Mutations in a nanobody designed against a bacterial thioesterase

The target was an enzyme of the thioesterase (4HBT) superfamily from Pseudomonadota, or possibly one domain of it.

Target sequence: MATGNYLINLYERCLKLPFGRKIFSAMFARKAPYFKTIKPLITELKPNFCQLTFKKRKAVQNHIGTVHAIAVCNGMEMAMGALAEASIPKHLRWLPKGMNVQYLAKTESDVTIEASSSESTWQPGDQPISVEAKRSDGTVVAAGHITIYVSEKPNR

Starting nanobody sequence: EVQLVESGGGLVQPGGSLRLSCAASGRTSRIDTMAWYRQAPGKGRELVAGIINGFVPDYADSVKGRFTISRDNAKNTLYLQMNSLRPEDTAVYYCAAASAGEYFQFSFDEDDMDYWGQGTLVTVSS

In silico complex, binder last:
Amino acid sequence: MATGNYLINLYERCLKLPFGRKIFSAMFARKAPYFKTIKPLITELKPNFCQLTFKKRKAVQNHIGTVHAIAVCNGMEMAMGALAEASIPKHLRWLPKGMNVQYLAKTESDVTIEASSSESTWQPGDQPISVEAKRSDGTVVAAGHITIYVSEKPNR
Amino acid sequence: EVQLVESGGGLVQPGGSLRLSCAASGRTSRIDTMAWYRQAPGKGRELVAGIINGFVPDYADSVKGRFTISRDNAKNTLYLQMNSLRPEDTAVYYCAAASAGEYFQFSFDEDDMDYWGQGTLVTVSS
């Protein structure tokens, strides 16, 4: 099941190309155009894990010149979505249900975001995806969970 | 409801070419994924090529470099250009489609396809 995942296979093929991470990230972001607003770069994607970065640009800043908390949450949502599609078994489906994230420090640099889950996530019910954002000095600037609803696909 | 109608099948000599078409009609605006499957006599149905809207196509290893899938979204028509045909390509070719209904769905699994055509026969014989 994991070896036949279209998104993982696409990511691995892109990695063989010059600028492959940028190509993959742009293609993935097309599914939800709001993701493009942070110009994200998926830097690692594998089952149960996604790492994503984006730069501190004026367009993602708040009124005091740090990265807007909502821009950080945008990146968390994208990292969670990539993780979920790379990890979900064929007989299951998922929908996002909510986000519970605390803002812990000011984001005065480029941002690194990680989404993570365990194998136990992939069962029916409300399931958490852990999300964490760090600024360049390693300080955690935001952390929490995105809840997804996992269910069995309808019979065909 | 969506209906899929394949055309373009026929008899062709080895090394020849055919172009298959699949016309989609009905409520097609939410179709996100289209694919070609084939079923040879005495065998199960297998994926030949697939396309998810906005992404690069994927191909079975046995057809890479010889077949090209494409989709005309304005006409809601899926194509399969088959070149360098071999006798082992002989099969009934089926068009399949799935609607966008899940967040970030990336699958060519046969069980995920919502709609199927009736098939068009391709025979490659000398």

With each chain numbered sequentially, the site on the target comprised a helical surface bearing Tyr6, Leu10, Met27, Phe28, Lys31 and Glu85, a strand bearing Arg93, Trp94 and Leu95, and the basic loop residues Lys90, Lys153 and Arg156. The nanobody approached it mainly through its CDR2 and CDR3 loops. All structures and binding outcomes here were computed, not measured. Each mutant was made from the running best, initially the starting design.

1. Tyrosine in place of Phe106, in CDR3, was predicted to be detrimental to binding relative to the running best. The phenylalanine had nestled among target Tyr6, Leu7, Phe28, Lys31 and Glu85, with a backbone hydrogen bond to Glu85. The mutant could not be placed reliably, perhaps because this largely nonpolar pocket accommodated an added hydroxyl poorly.

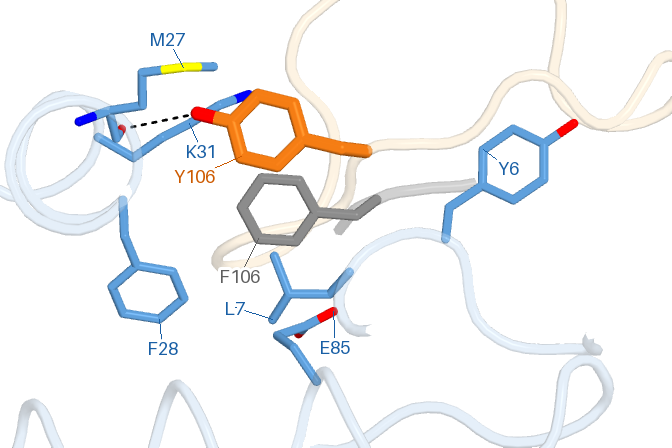
Tyrosine (new, orange) in place of Phe106 (old, gray), with target Tyr6, Leu7, Phe28, Lys31 and Glu85 in blue. Each close-up shows one of several predicted models, with close polar atoms joined by dashes; the description keeps to bonds found in a majority of the models.

2. Serine in place of Val56, in CDR2, weakened predicted binding. Val56 had made a backbone hydrogen bond to target Tyr6, and the mutant's position on the target was uncertain. Serine has the same backbone groups, so that contact did not explain the loss.

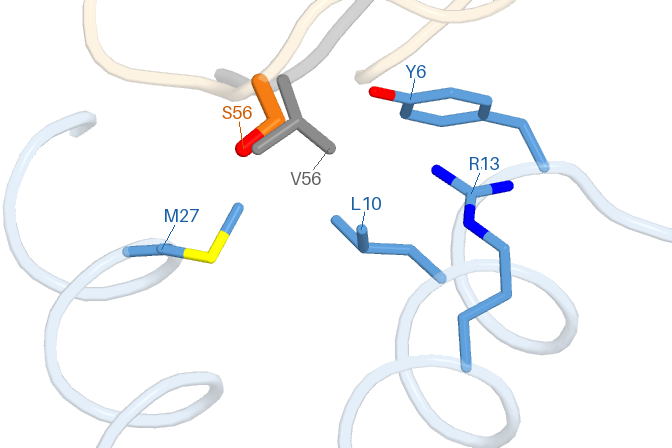
Serine in place of Val56, with target Tyr6, Leu10, Arg13 and Met27.

3. Methionine in place of Tyr103 and tryptophan in place of Met113, both in CDR3, were expected to hinder binding. Tyr103 had lain against target Trp94, Leu95 and Pro96, whereas Met113 had only grazed target Arg156. No dependable complex emerged, and the effects of the two mutations could not be separated.

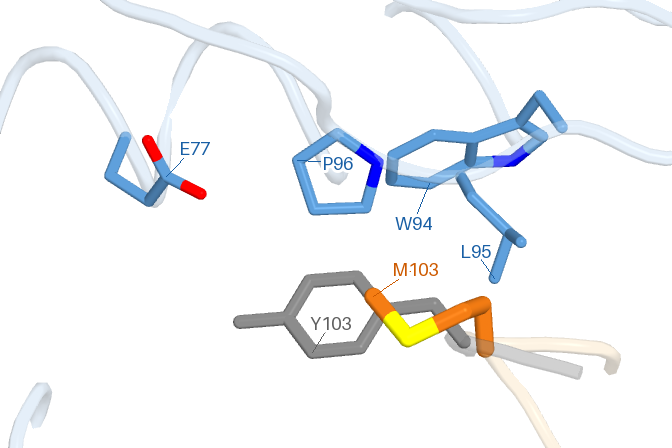
Methionine in place of Tyr103, with target Glu77, Trp94, Leu95 and Pro96.

4. With alanine in place of Glu102, in CDR3, the binder was predicted to underperform the running best. The glutamate had made only marginal contact with target Leu95, too little to explain why the mutant lacked a clear binding mode. Its negative charge may have suited this generally basic site.

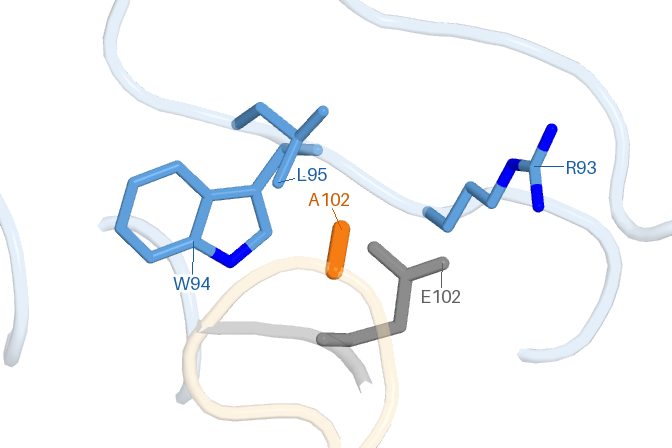
Alanine in place of Glu102, overlaid on the earlier design's pose, with target Arg93, Trp94 and Leu95.

5. Leucine in place of Tyr103 and asparagine in place of Phe104 were computed to be detrimental to binding. Tyr103 had rested on the target's strand, while Phe104 had reached a broad surface including target Phe28, Lys31, Phe35 and Trp94. The mutant gave no trustworthy complex. A small polar amide would probably fill that hydrophobic space poorly, although the asparagine was not tested alone.

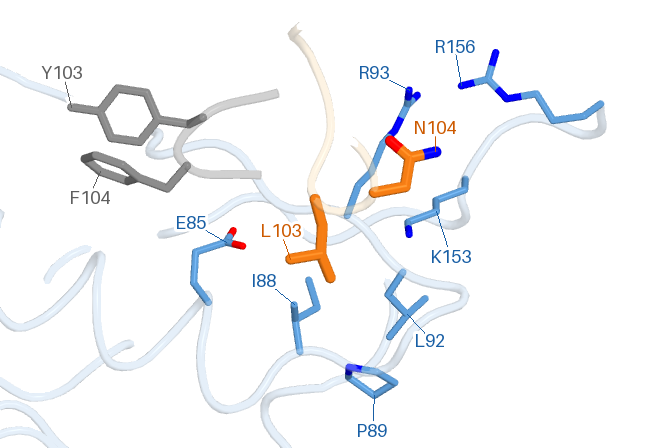
Asparagine in place of Phe104 and leucine in place of Tyr103, overlaid on the earlier design's pose, with target Glu85, Ile88, Leu92 and Arg93.

6. Proline in place of Val56 and phenylalanine in place of Glu102 improved predicted binding. Pro56 kept the backbone hydrogen bond to target Tyr6 and added nonpolar contacts with Leu10 and Met27, while Phe102 lay against target Leu95 and Pro96. Elsewhere, binder Asp109 gained a salt bridge to target Lys153. Either mutation could have been responsible, and both were carried forward.

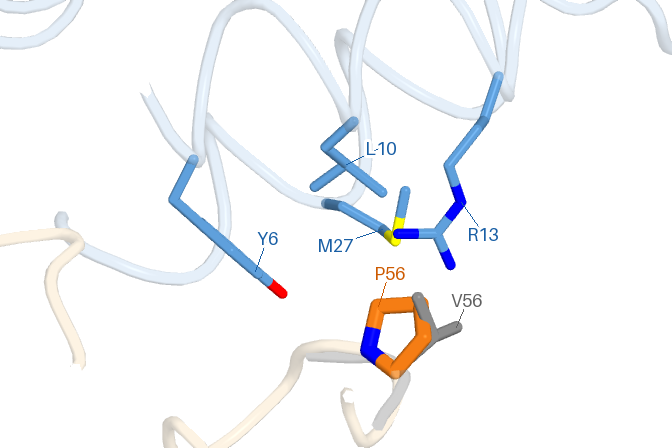
Proline in place of Val56, with target Tyr6, Leu10, Arg13 and Met27.

7. Glutamine in place of Asp32, in CDR1, and tryptophan in place of Glu110, in CDR3, were predicted to hinder binding severely. The two acids had formed salt bridges with target Lys31 and Arg156, respectively. The mutant had no well-defined position, plausibly because charge pairing was lost, though the bulk of tryptophan may also have mattered.

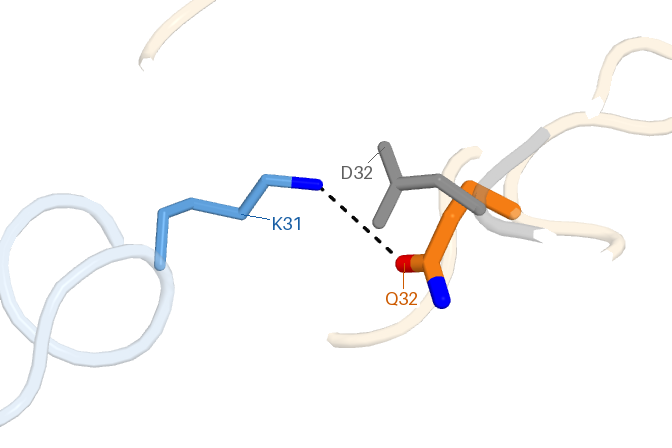
Glutamine in place of Asp32, with target Lys31.

8. With glutamate restored in place of Phe102, the binder was predicted to outperform the running best, and so replaced it. Glu102 still touched target Leu95 but not Pro96. Among neighboring shifts, binder Tyr103 traded target Glu77 and Pro96 for Arg93 and Leu95, and binder Phe104 gained target Trp94 while losing Phe35. Only Pro56 now distinguished the design from the start, which credited the earlier gain to proline, probably through its packing or a stiffer loop.

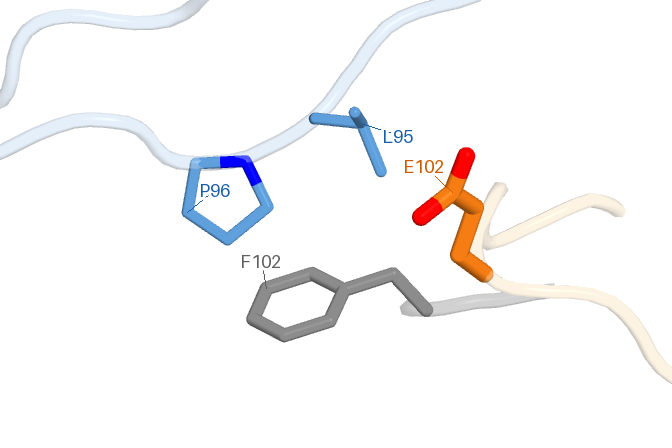
Glutamate in place of Phe102, with target Leu95 and Pro96.

9. Valine in place of Phe108, in CDR3, was predicted to be about neutral for binding and was not kept. The smaller side chain lost steady contact with target Tyr6, while binder Pro57 gained a backbone hydrogen bond to target Arg13. Either the ring contributed little or the new bond compensated.

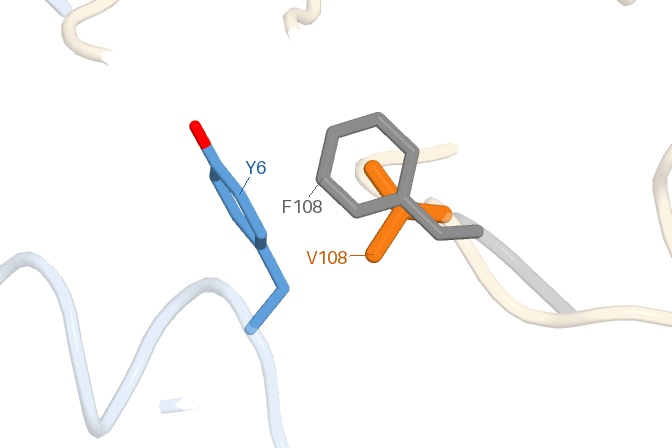
Valine in place of Phe108, with target Tyr6.

10. Leucine in place of Phe55, in CDR2, weakened modelled binding. The ring had covered target Leu10, Met27, Phe28 and Lys31. Leucine reached target Tyr6 but lost Leu10 and Phe28, and new polar contacts elsewhere apparently did not make up for poorer coverage of this hydrophobic patch.

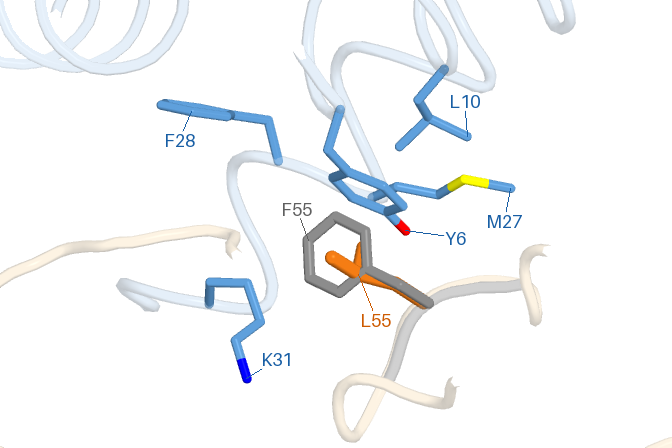
Leucine in place of Phe55, with target Tyr6, Leu10, Met27, Phe28 and Lys31.

11. Arginine in place of Gln105, in CDR3, was expected to help binding and was carried forward. Glutamine had only brushed target Glu85 and Lys153, whereas the longer, positively charged arginine formed a salt bridge with Glu85. That attraction seemingly outweighed any repulsion from the nearby target Lys153.

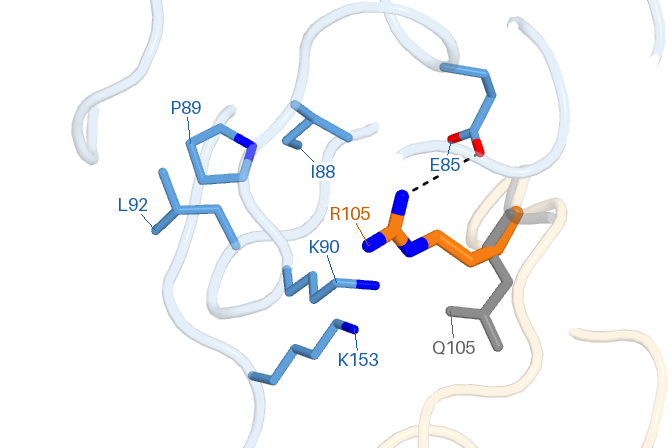
Arginine in place of Gln105, with target Glu85, Ile88, Lys90 and Lys153.

12. With tyrosine in place of Ile52, in CDR2, the binder fell below the running best in predicted binding. Isoleucine had touched target Tyr6, but the larger ring met Lys31 instead. CDR3 also lost backbone hydrogen bonds to target Arg156 and packing against Lys153, suggesting that the added bulk altered how the whole binder sat.

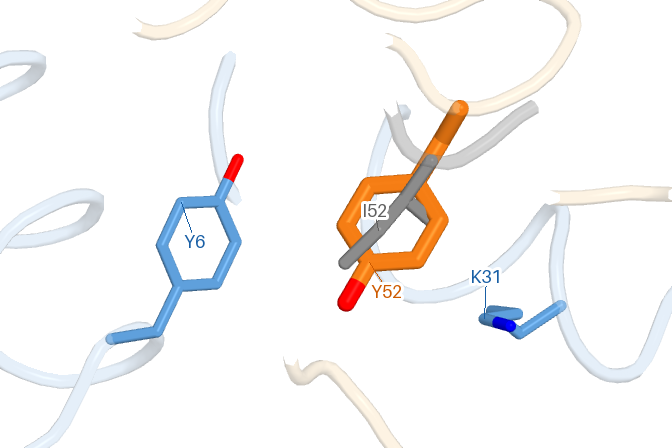
Tyrosine in place of Ile52, with target Tyr6 and Lys31.

13. Arginine in place of Phe106 was predicted to be highly detrimental to binding. No credible complex remained. Although target Glu85 offered a possible partner, the pocket formed with Tyr6, Leu7, Phe28 and Lys31 presumably favored a nonpolar ring over a buried charge, consistent with the result for tyrosine at this position.

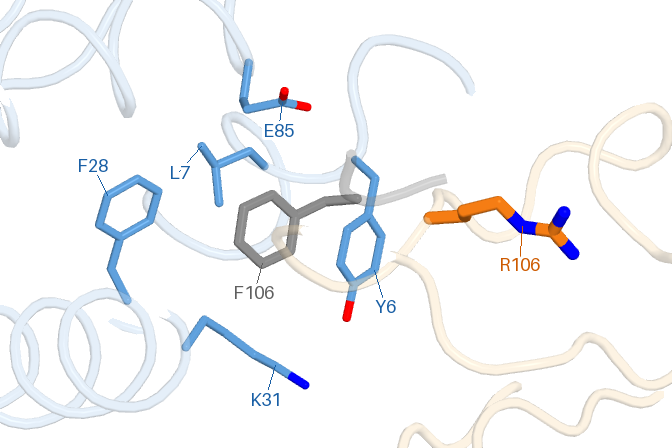
Arginine in place of Phe106, with target Tyr6, Leu7, Phe28, Lys31 and Glu85.

14. Aspartate in place of Phe55 and valine in place of Tyr103 greatly weakened predicted binding. Phe55 had covered target Leu10 and Met27, and Tyr103 had lain along target Arg93, Trp94 and Leu95, hydrogen bonding to Arg93. The mutant could not be positioned with confidence. A carboxylate facing a hydrophobic patch was a plausible cause, but valine may have contributed.

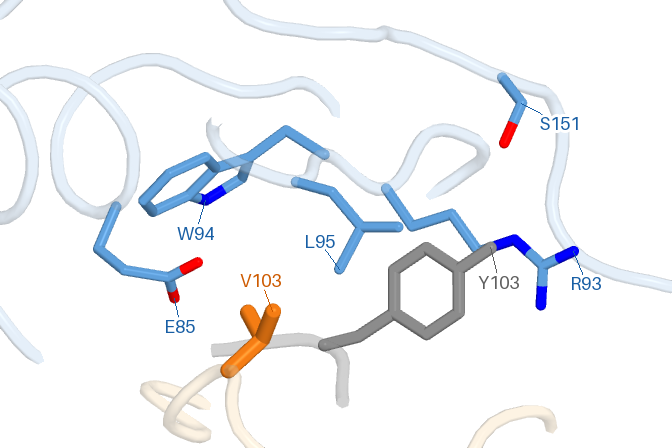
Valine in place of Tyr103, overlaid on the earlier design's pose, with target Arg93, Trp94 and Leu95.

15. Serine in place of Arg105 and glutamate in place of Asp109, both in CDR3, were computed to hinder binding. Serine gave up the salt bridge to target Glu85, and Glu109 kept the bridge to target Lys90 but lost the one to Lys153. Either missing ion pair could have accounted for the decline.

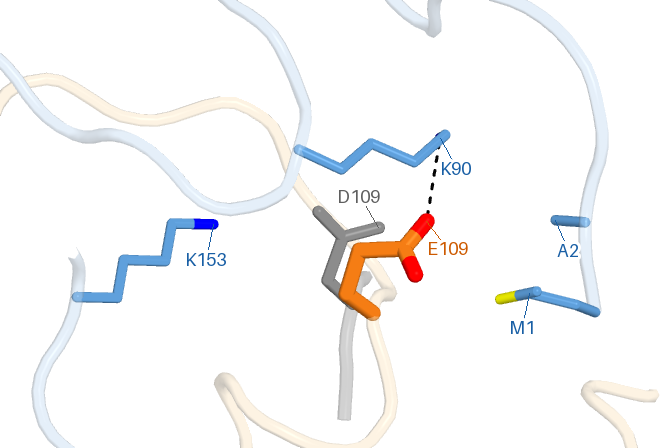
Glutamate in place of Asp109, with target Met1, Ala2, Lys90 and Lys153.

16. With glutamate in place of Tyr103, the binder roughly matched the running best in predicted binding and did not replace it. Glutamate lost target Trp94 but stayed against Arg93 and Leu95. A salt bridge took the place of the hydrogen bond to Arg93, perhaps offsetting the loss of the ring.

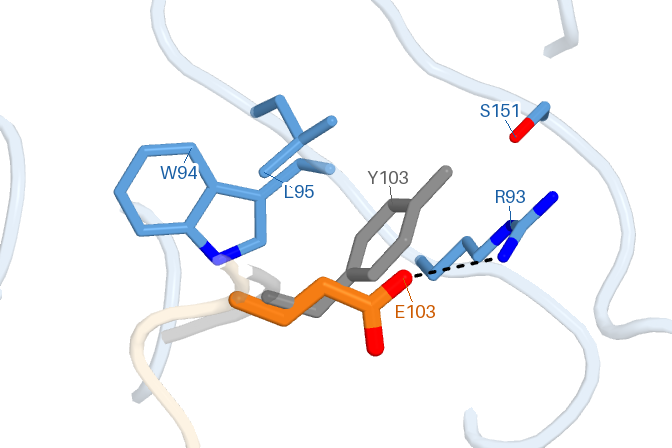
Glutamate in place of Tyr103, with target Arg93, Trp94, Leu95 and Ser151.

17. Phenylalanine in place of Tyr103 was expected to be about neutral for binding, and tyrosine was retained. The ring still lay along target Arg93, Trp94 and Leu95. Losing the hydrogen bond to Arg93, together with the salt bridge from binder Asp109 to target Lys90, appeared to cost little.

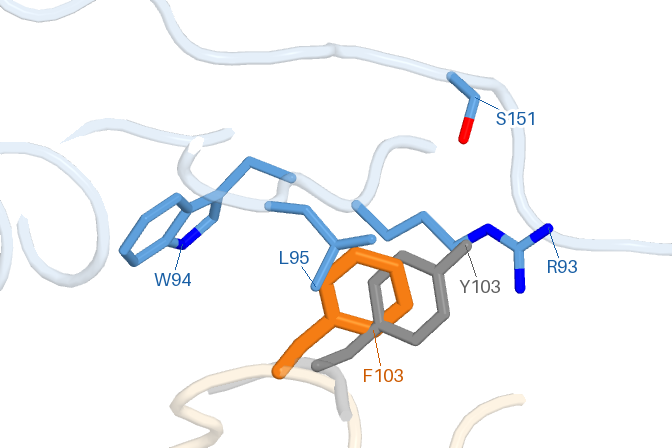
Phenylalanine in place of Tyr103, with target Arg93, Trp94, Leu95 and Ser151.

The best design overall was mutant 11, with proline in place of Val56 and arginine in place of Gln105. Its predicted binding was far better than that of the start, and its interface was modelled with moderate confidence.

Final nanobody sequence: EVQLVESGGGLVQPGGSLRLSCAASGRTSRIDTMAWYRQAPGKGRELVAGIINGFPPDYADSVKGRFTISRDNAKNTLYLQMNSLRPEDTAVYYCAAASAGEYFRFSFDEDDMDYWGQGTLVTVSS

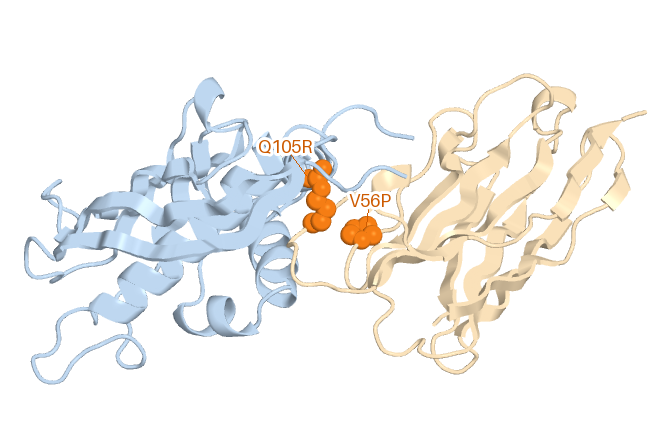
The final complex, with the target in pale blue, the binder in pale orange, and binder Pro56 and Arg105 as orange spheres.

Against this target, the predictions favored a hydrophobic center bordered by complementary charges. Binder Phe55 and Pro56 covered target Leu10 and Met27, binder Phe104 and Phe106 set nonpolar rings around target Phe28, and the compact binder Ile52 met target Tyr6. Binder Arg105 paired with target Glu85, while acids at binder positions 32, 109, 112 and 114 paired with target lysines and Arg156, although their separate contributions were not established. In the binder, glutamate was preferred at 102, position 103 accepted either an aromatic ring or glutamate, and 108 tolerated valine. The predictions disfavored polar or charged groups at 106, a smaller side chain at 55, serine at 56, a bulky ring at 52, and paired mutations that removed salt bridges.